# Minibinder replacements against a Burkholderiaceae DUF3022 protein

The target was a DUF3022 domain-containing protein from Burkholderiaceae, possibly a single domain of a longer chain. Its site spanned several β-strands and their neighbouring loops and short helical stretches, including an exposed pair of leucines.

Target sequence: MPRARRPPRAGSGRAMTLPTDLPQRLVEIEHLLSDCFASPSTTVLHVDDSSGRLTIQVSWVAARAASSLLEARCALNLVFEPNVLRRYGRLDAAARARVRERLAALARQTVDAARPVEGGEADACNATLPVTDALLDDALRGG

Starting binder, 91 residues: NSEIEERKLILNGFFSMLSYYKRHPDSVETVTVPVRLKSTGEFITFKVDRETVEKMYEIYEKYREEYGDGYFDDATMNEFYDELMEIVKNQ

All structures and effects on binding described here came from a prediction model, and none from a laboratory test. Each round was built on the running best and compared with it.

## The binder's loop and first helix

Round 1 tested Y71E. The binder's Tyr71, in a loop, had packed against the target's Leu69. The replacement was predicted to be neutral and was not kept. Glu71 made no lasting contact, suggesting that the tyrosine had contributed little overall.

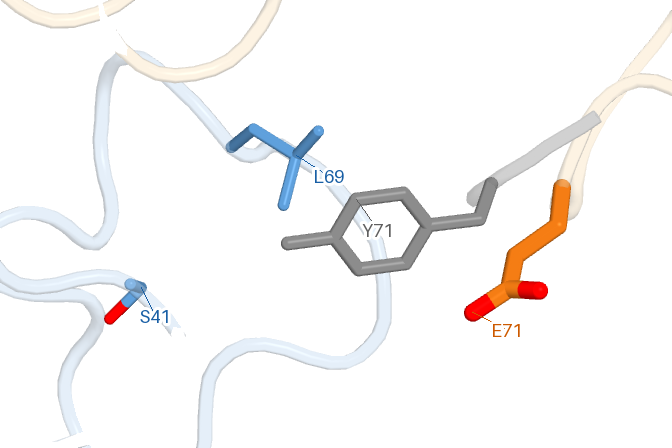
Y71E near the target's Ser41 and Leu69, with the old side chain gray, the new one orange and target residues blue. These views use one predicted model apiece and draw its polar contacts as dashes; the text goes by what most predictions agree on, which may be fewer bonds.

In round 2, L18A shortened a leucine in the binder's first helix that had grazed the target's Leu70. Predicted affinity fell, and Leu18 stayed. Ala18 had no steady contact, probably because a methyl group could not reach the target's leucine.

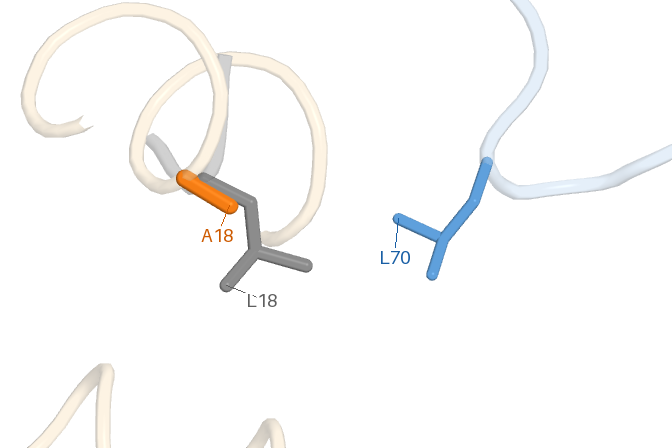
L18A beside the target's Leu70.

Round 3 combined N12I and M17R in that helix. Asn12 had hydrogen-bonded to the backbone of the target's Pro40 and rested on Ser41, while Met17 had brushed Leu45. By the model, the variant was far less likely to bind, and it was dropped. It had no reliable placement on the target. Losing a hydrogen bond or bringing charge near Leu45 could each have been responsible.

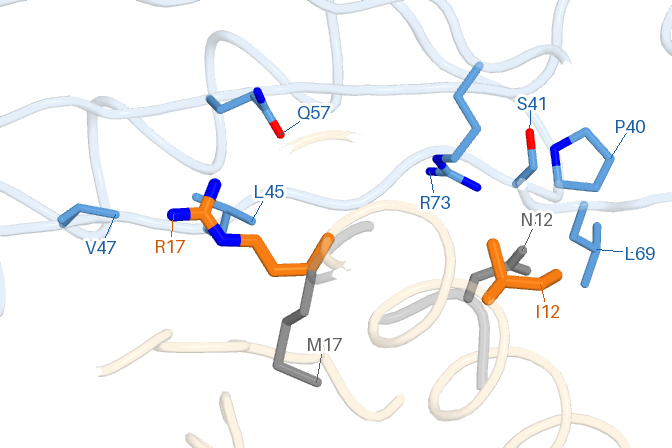
N12I and M17R laid onto the earlier design's pose, near the target's Pro40, Ser41 and Leu45.

Round 4 made the replacement Y71L, at the tyrosine lying against the target's Leu69. Computed binding went up sharply, and this became the running best. Leu71 also packed on Leu69, while the binder's Arg23 lost its hydrogen bond to the target's Cys125 backbone. A compact, nonpolar side chain may have fitted better than the ring, though the contacts did not explain so large a gain.

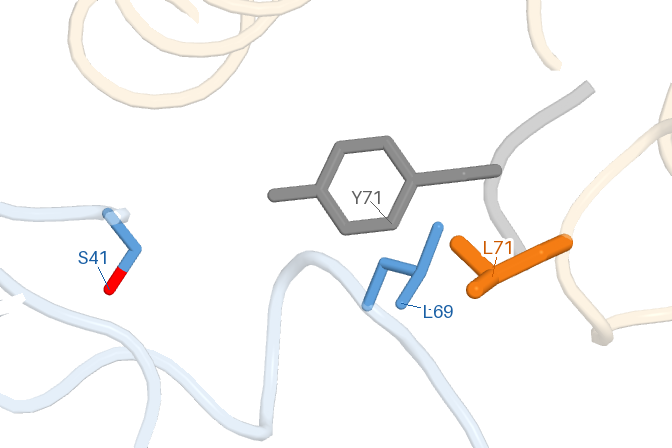
Y71L with the target's Ser41 and Leu69.

## The paired strand and the leucine patch

Round 5 introduced V31R and D69T. Val31, on the binder's first strand, had packed on the target's Leu45 and Val47, and the binder's Asp69 had lightly touched the target's Ser67 and Leu69. The pair was predicted to be strongly deleterious and was discarded. The model could not position the variant with confidence. Forcing a long, charged arginine between hydrophobic surfaces seemed the likelier cause, but neither replacement was tested alone.

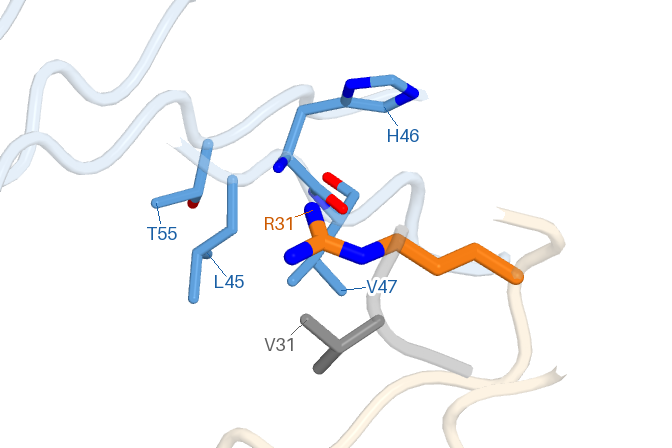
V31R laid onto the earlier design's pose, near the target's Leu45, His46, Val47 and Thr55.

S19A and T30A came together in round 6. Ser19, in the first helix, had skimmed the target's Leu70 and Arg73, and Thr30, on the strand, had skimmed His46 and Val47. Predicted affinity rose, and both alanines entered the running best. Ala19 packed on Arg73, while Ala30 kept the same faint contacts. Alanine favors helices and may have sat more easily than a hydroxyl against Arg73, although the gain could not be assigned to either position.

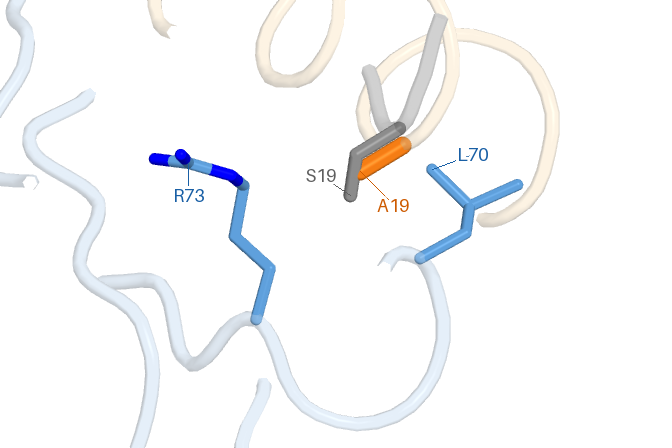
S19A beside the target's Leu70 and Arg73.

In round 7, L71R replaced the binder leucine that packed on the target's Leu69. The change was predicted to impair binding, so Leu71 remained. Like glutamate earlier, arginine formed no steady contact. Neither charge appeared to offer this hydrophobic spot what leucine did.

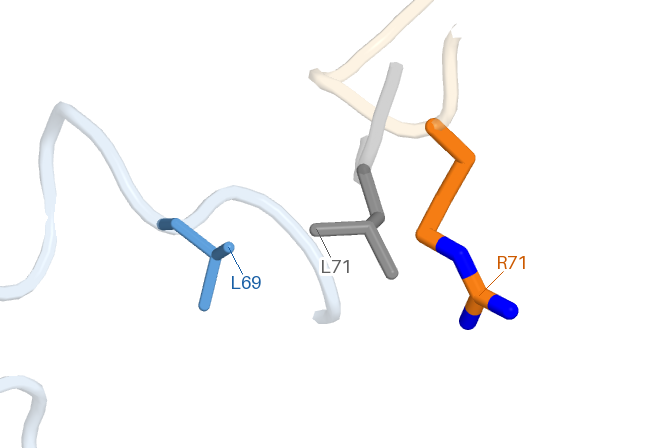
L71R next to the target's Leu69.

## The first helix across the target's sheet

Round 8 tried Y20T, removing a ring that had lain on the target's Leu45 and Val47. Computed binding held about level, and the running best stood. Thr20 hydrogen-bonded to the target's Gln57, and the binder's Ser16 gained bonds to Gln57 and Ser59. Meanwhile the binder's Arg23 lost its bond to the target's Arg73 backbone. The new polar contacts may have offset the losses.

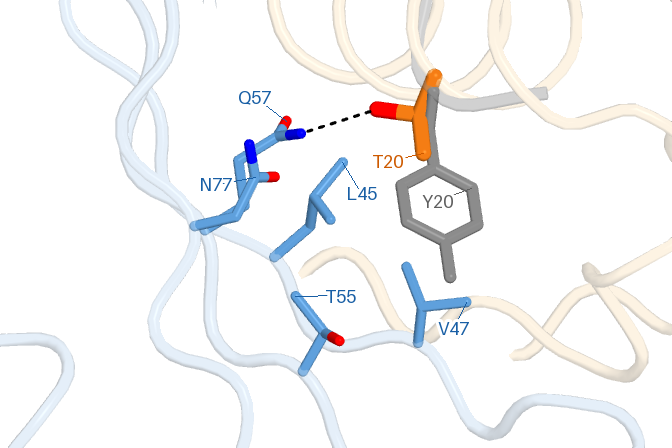
Y20T among the target's Leu45, Val47, Thr55, Gln57 and Asn77.

Round 9 examined N12W. In the running best, Asn12 rested on the target's Ser41 and hydrogen-bonded to Arg73. The model predicted a neutral effect, and Asn12 was retained. Trp12 kept the Ser41 packing without the hydrogen bond, and the binder's Ser16 gained a bond to the target's Thr43. The position evidently had room for bulk and did not depend on the Arg73 bond.

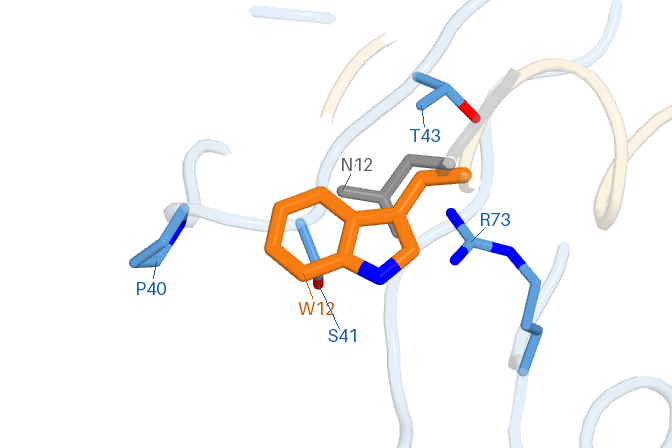
N12W near the target's Pro40, Ser41, Thr43 and Arg73.

R23E reversed a charge in round 10. The binder's Arg23 had bonded to the target's Arg73 backbone and packed on Asn126. Predicted affinity hardly moved, and the replacement was not adopted. Glu23 had no stable partner, but the binder's Ser27 gained a backbone bond with the target's Ser50 amid other shifts. Arg23 therefore looked dispensable despite its contacts.

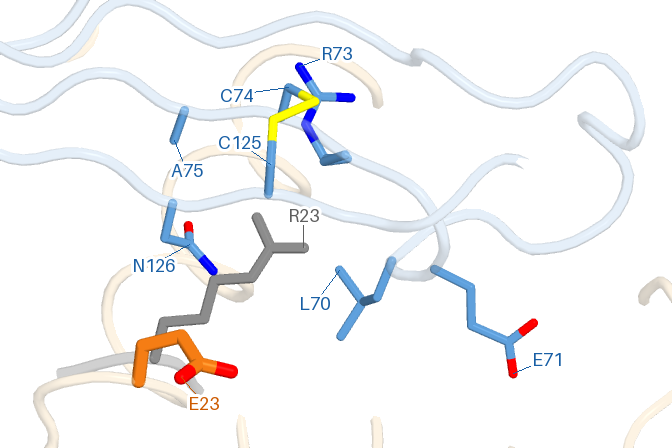
R23E near the target's Glu71, Arg73, Cys125 and Asn126.

Round 11 paired M17Q with V33K. Met17 had just reached the target's Leu45, and Val33, on the binder's strand, had packed against it. Computed binding went down steeply, and both were rejected. Gln17 still grazed Leu45, while Lys33 hydrogen-bonded to the target's Thr43 and packed on Thr43, Val44 and Leu45. The added contacts may not have repaid the cost of partly burying a charge, though losing the nonpolar methionine could also have mattered.

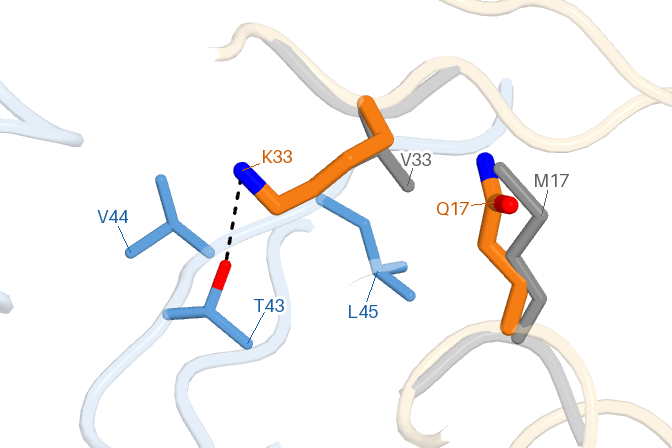
V33K and M17Q with the target's Thr43, Val44 and Leu45.

## The helices and the leucine patch

In round 12, L18N put an amide in place of the binder's Leu18, which now packed on the target's Leu70. This variant was less likely to bind, by the model, and was set aside. Asn18 held no steady contact. Together with the alanine result, this suggested that the position needed both reach and hydrophobicity.

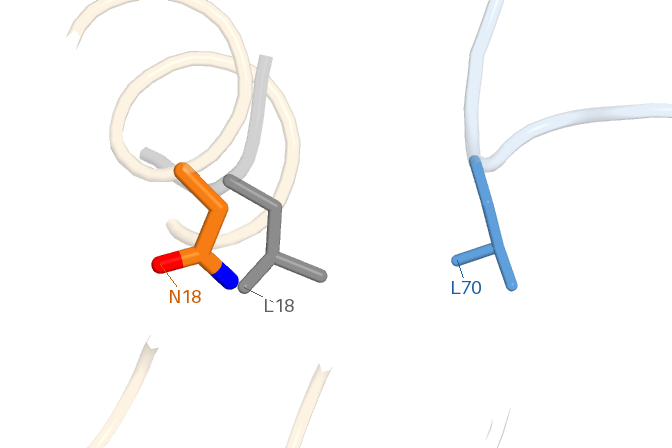
L18N beside the target's Leu70.

Round 13 joined N12Y and A19V. Asn12 had contacted the target's Ser41 and Arg73, and Ala19 had packed on Arg73. Together they were predicted to be neutral, leaving the running best unchanged. Tyr12 kept only the Ser41 packing, while Val19 touched both Leu70 and Arg73. Both positions seemed to accept larger side chains, although opposing effects could have cancelled.

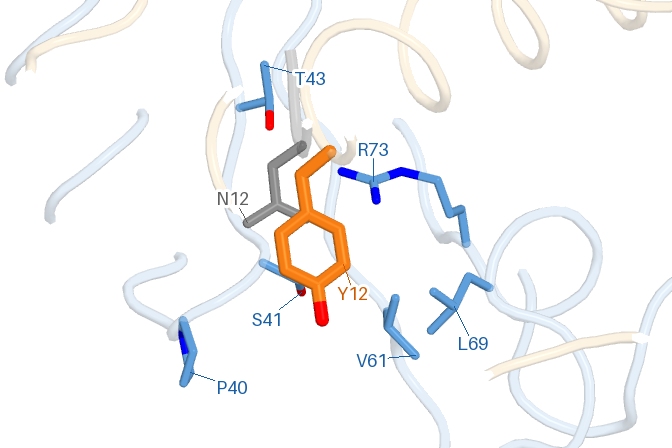
N12Y near the target's Pro40, Ser41, Thr43 and Arg73.

Round 14 removed a hydroxyl with Y60F. Tyr60, in the binder's second helix, had been packing on the target's Leu70. The replacement was predicted to be beneficial and was carried into the running best. Phe60 packed on both Leu69 and Leu70, and the binder's Ala19 also reached Leu70. The binder's Tyr20 shifted from the target's Leu45 toward Gln57. A wholly nonpolar ring probably suited the leucine pair better.

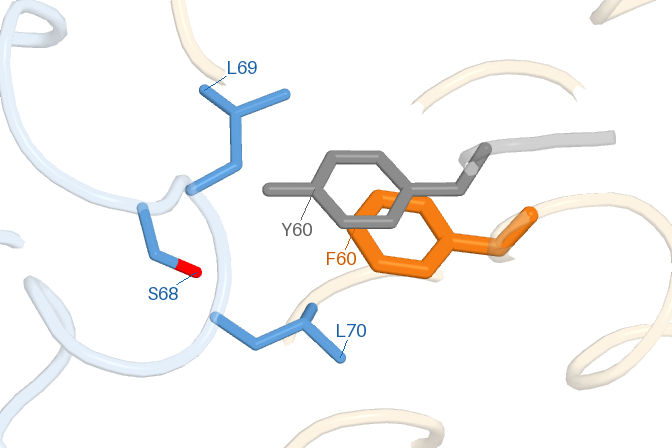
Y60F with the target's Ser68, Leu69 and Leu70.

## The binder's strands and the adjoining helix face

Round 15 tested P34M and F43K. Pro34, on the first strand, had lightly touched the target's Glu30, Val44 and Leu45, while Phe43, on the second, had no steady target contact. Predicted affinity fell a long way, and neither was kept. Met34 formed a backbone bond with Val44 and packed on Val44 and His46, and Lys43 brushed the target's Val27 and Glu30. The binder's Asn12 lost its bonds to the target's Ser41 and Thr43. These changes did not clearly explain the drop; the proline or phenylalanine may have supported the binder's own fold.

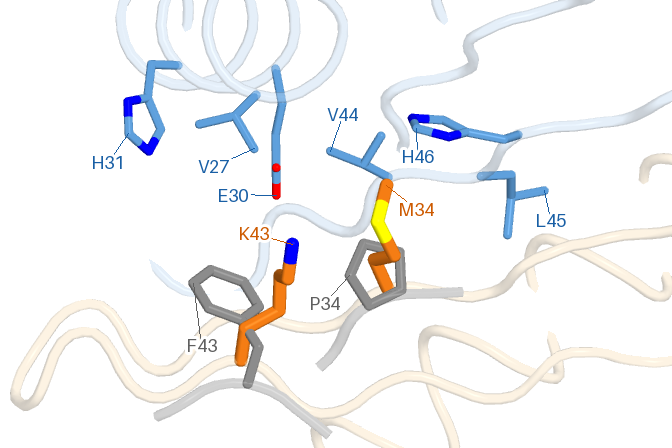
P34M and F43K near the target's Val27, Glu30, Val44 and His46.

Round 16 combined S16A and E29L. Ser16 had packed on the target's Thr43 and hydrogen-bonded to Ser59. Glu29 had made a backbone bond with the target's Asp48 and packed on Asp49 and Ser50. Computed binding was essentially unchanged, and the pair was not taken forward. Ala16 traded the hydrogen bond for packing on Arg73, while Leu29 kept the backbone bond and similar packing. Main-chain pairing needs no particular side chain, which may explain the tolerance at position 29.

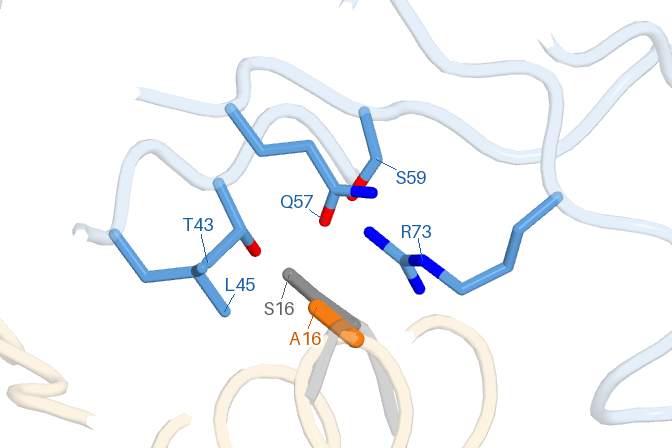
S16A among the target's Thr43, Leu45, Gln57, Ser59 and Arg73.

## What the target wants from a binder

The overall best was the round 14 design, carrying S19A, T30A, Y60F and Y71L. It had a confidently modelled interface and was predicted to bind far better than the start.

Final sequence: NSEIEERKLILNGFFSMLAYYKRHPDSVEAVTVPVRLKSTGEFITFKVDRETVEKMYEIFEKYREEYGDGLFDDATMNEFYDELMEIVKNQ

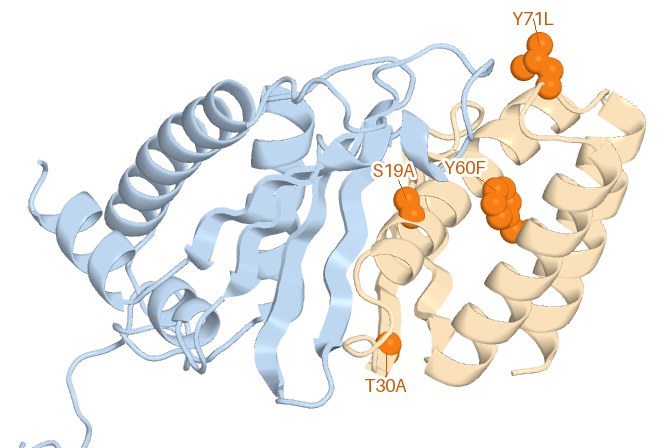
The final complex, with the target pale blue, the binder pale orange and side chains that differ from the start as orange spheres.

The predictions favored nonpolar cover for the target's Leu69 and Leu70, supplied by the binder's Phe15, Leu18, Ala19, Tyr57 and Phe60. Leucine was preferred over smaller or polar residues at 18, and phenylalanine over tyrosine at 60. Leu71 gave the largest predicted gain, although it was not among the final model's steady contacts.

They also favored a binder strand whose backbone paired with the target's His46 and Asp48, with Val31 and Val33 against the hydrophobic Leu45 and Val47 surface. Binder positions 12, 20 and 23 tolerated very different side chains, so their hydrogen bonds and salt bridges appeared negotiable.

The models argued against charge at binder position 71 and, less certainly, at 31 and 33. Replacing Met17, Pro34 or Phe43 also looked risky, though each was changed only alongside another residue. Extra contacts alone did not raise predicted affinity, and the changes that did all made the binder less polar.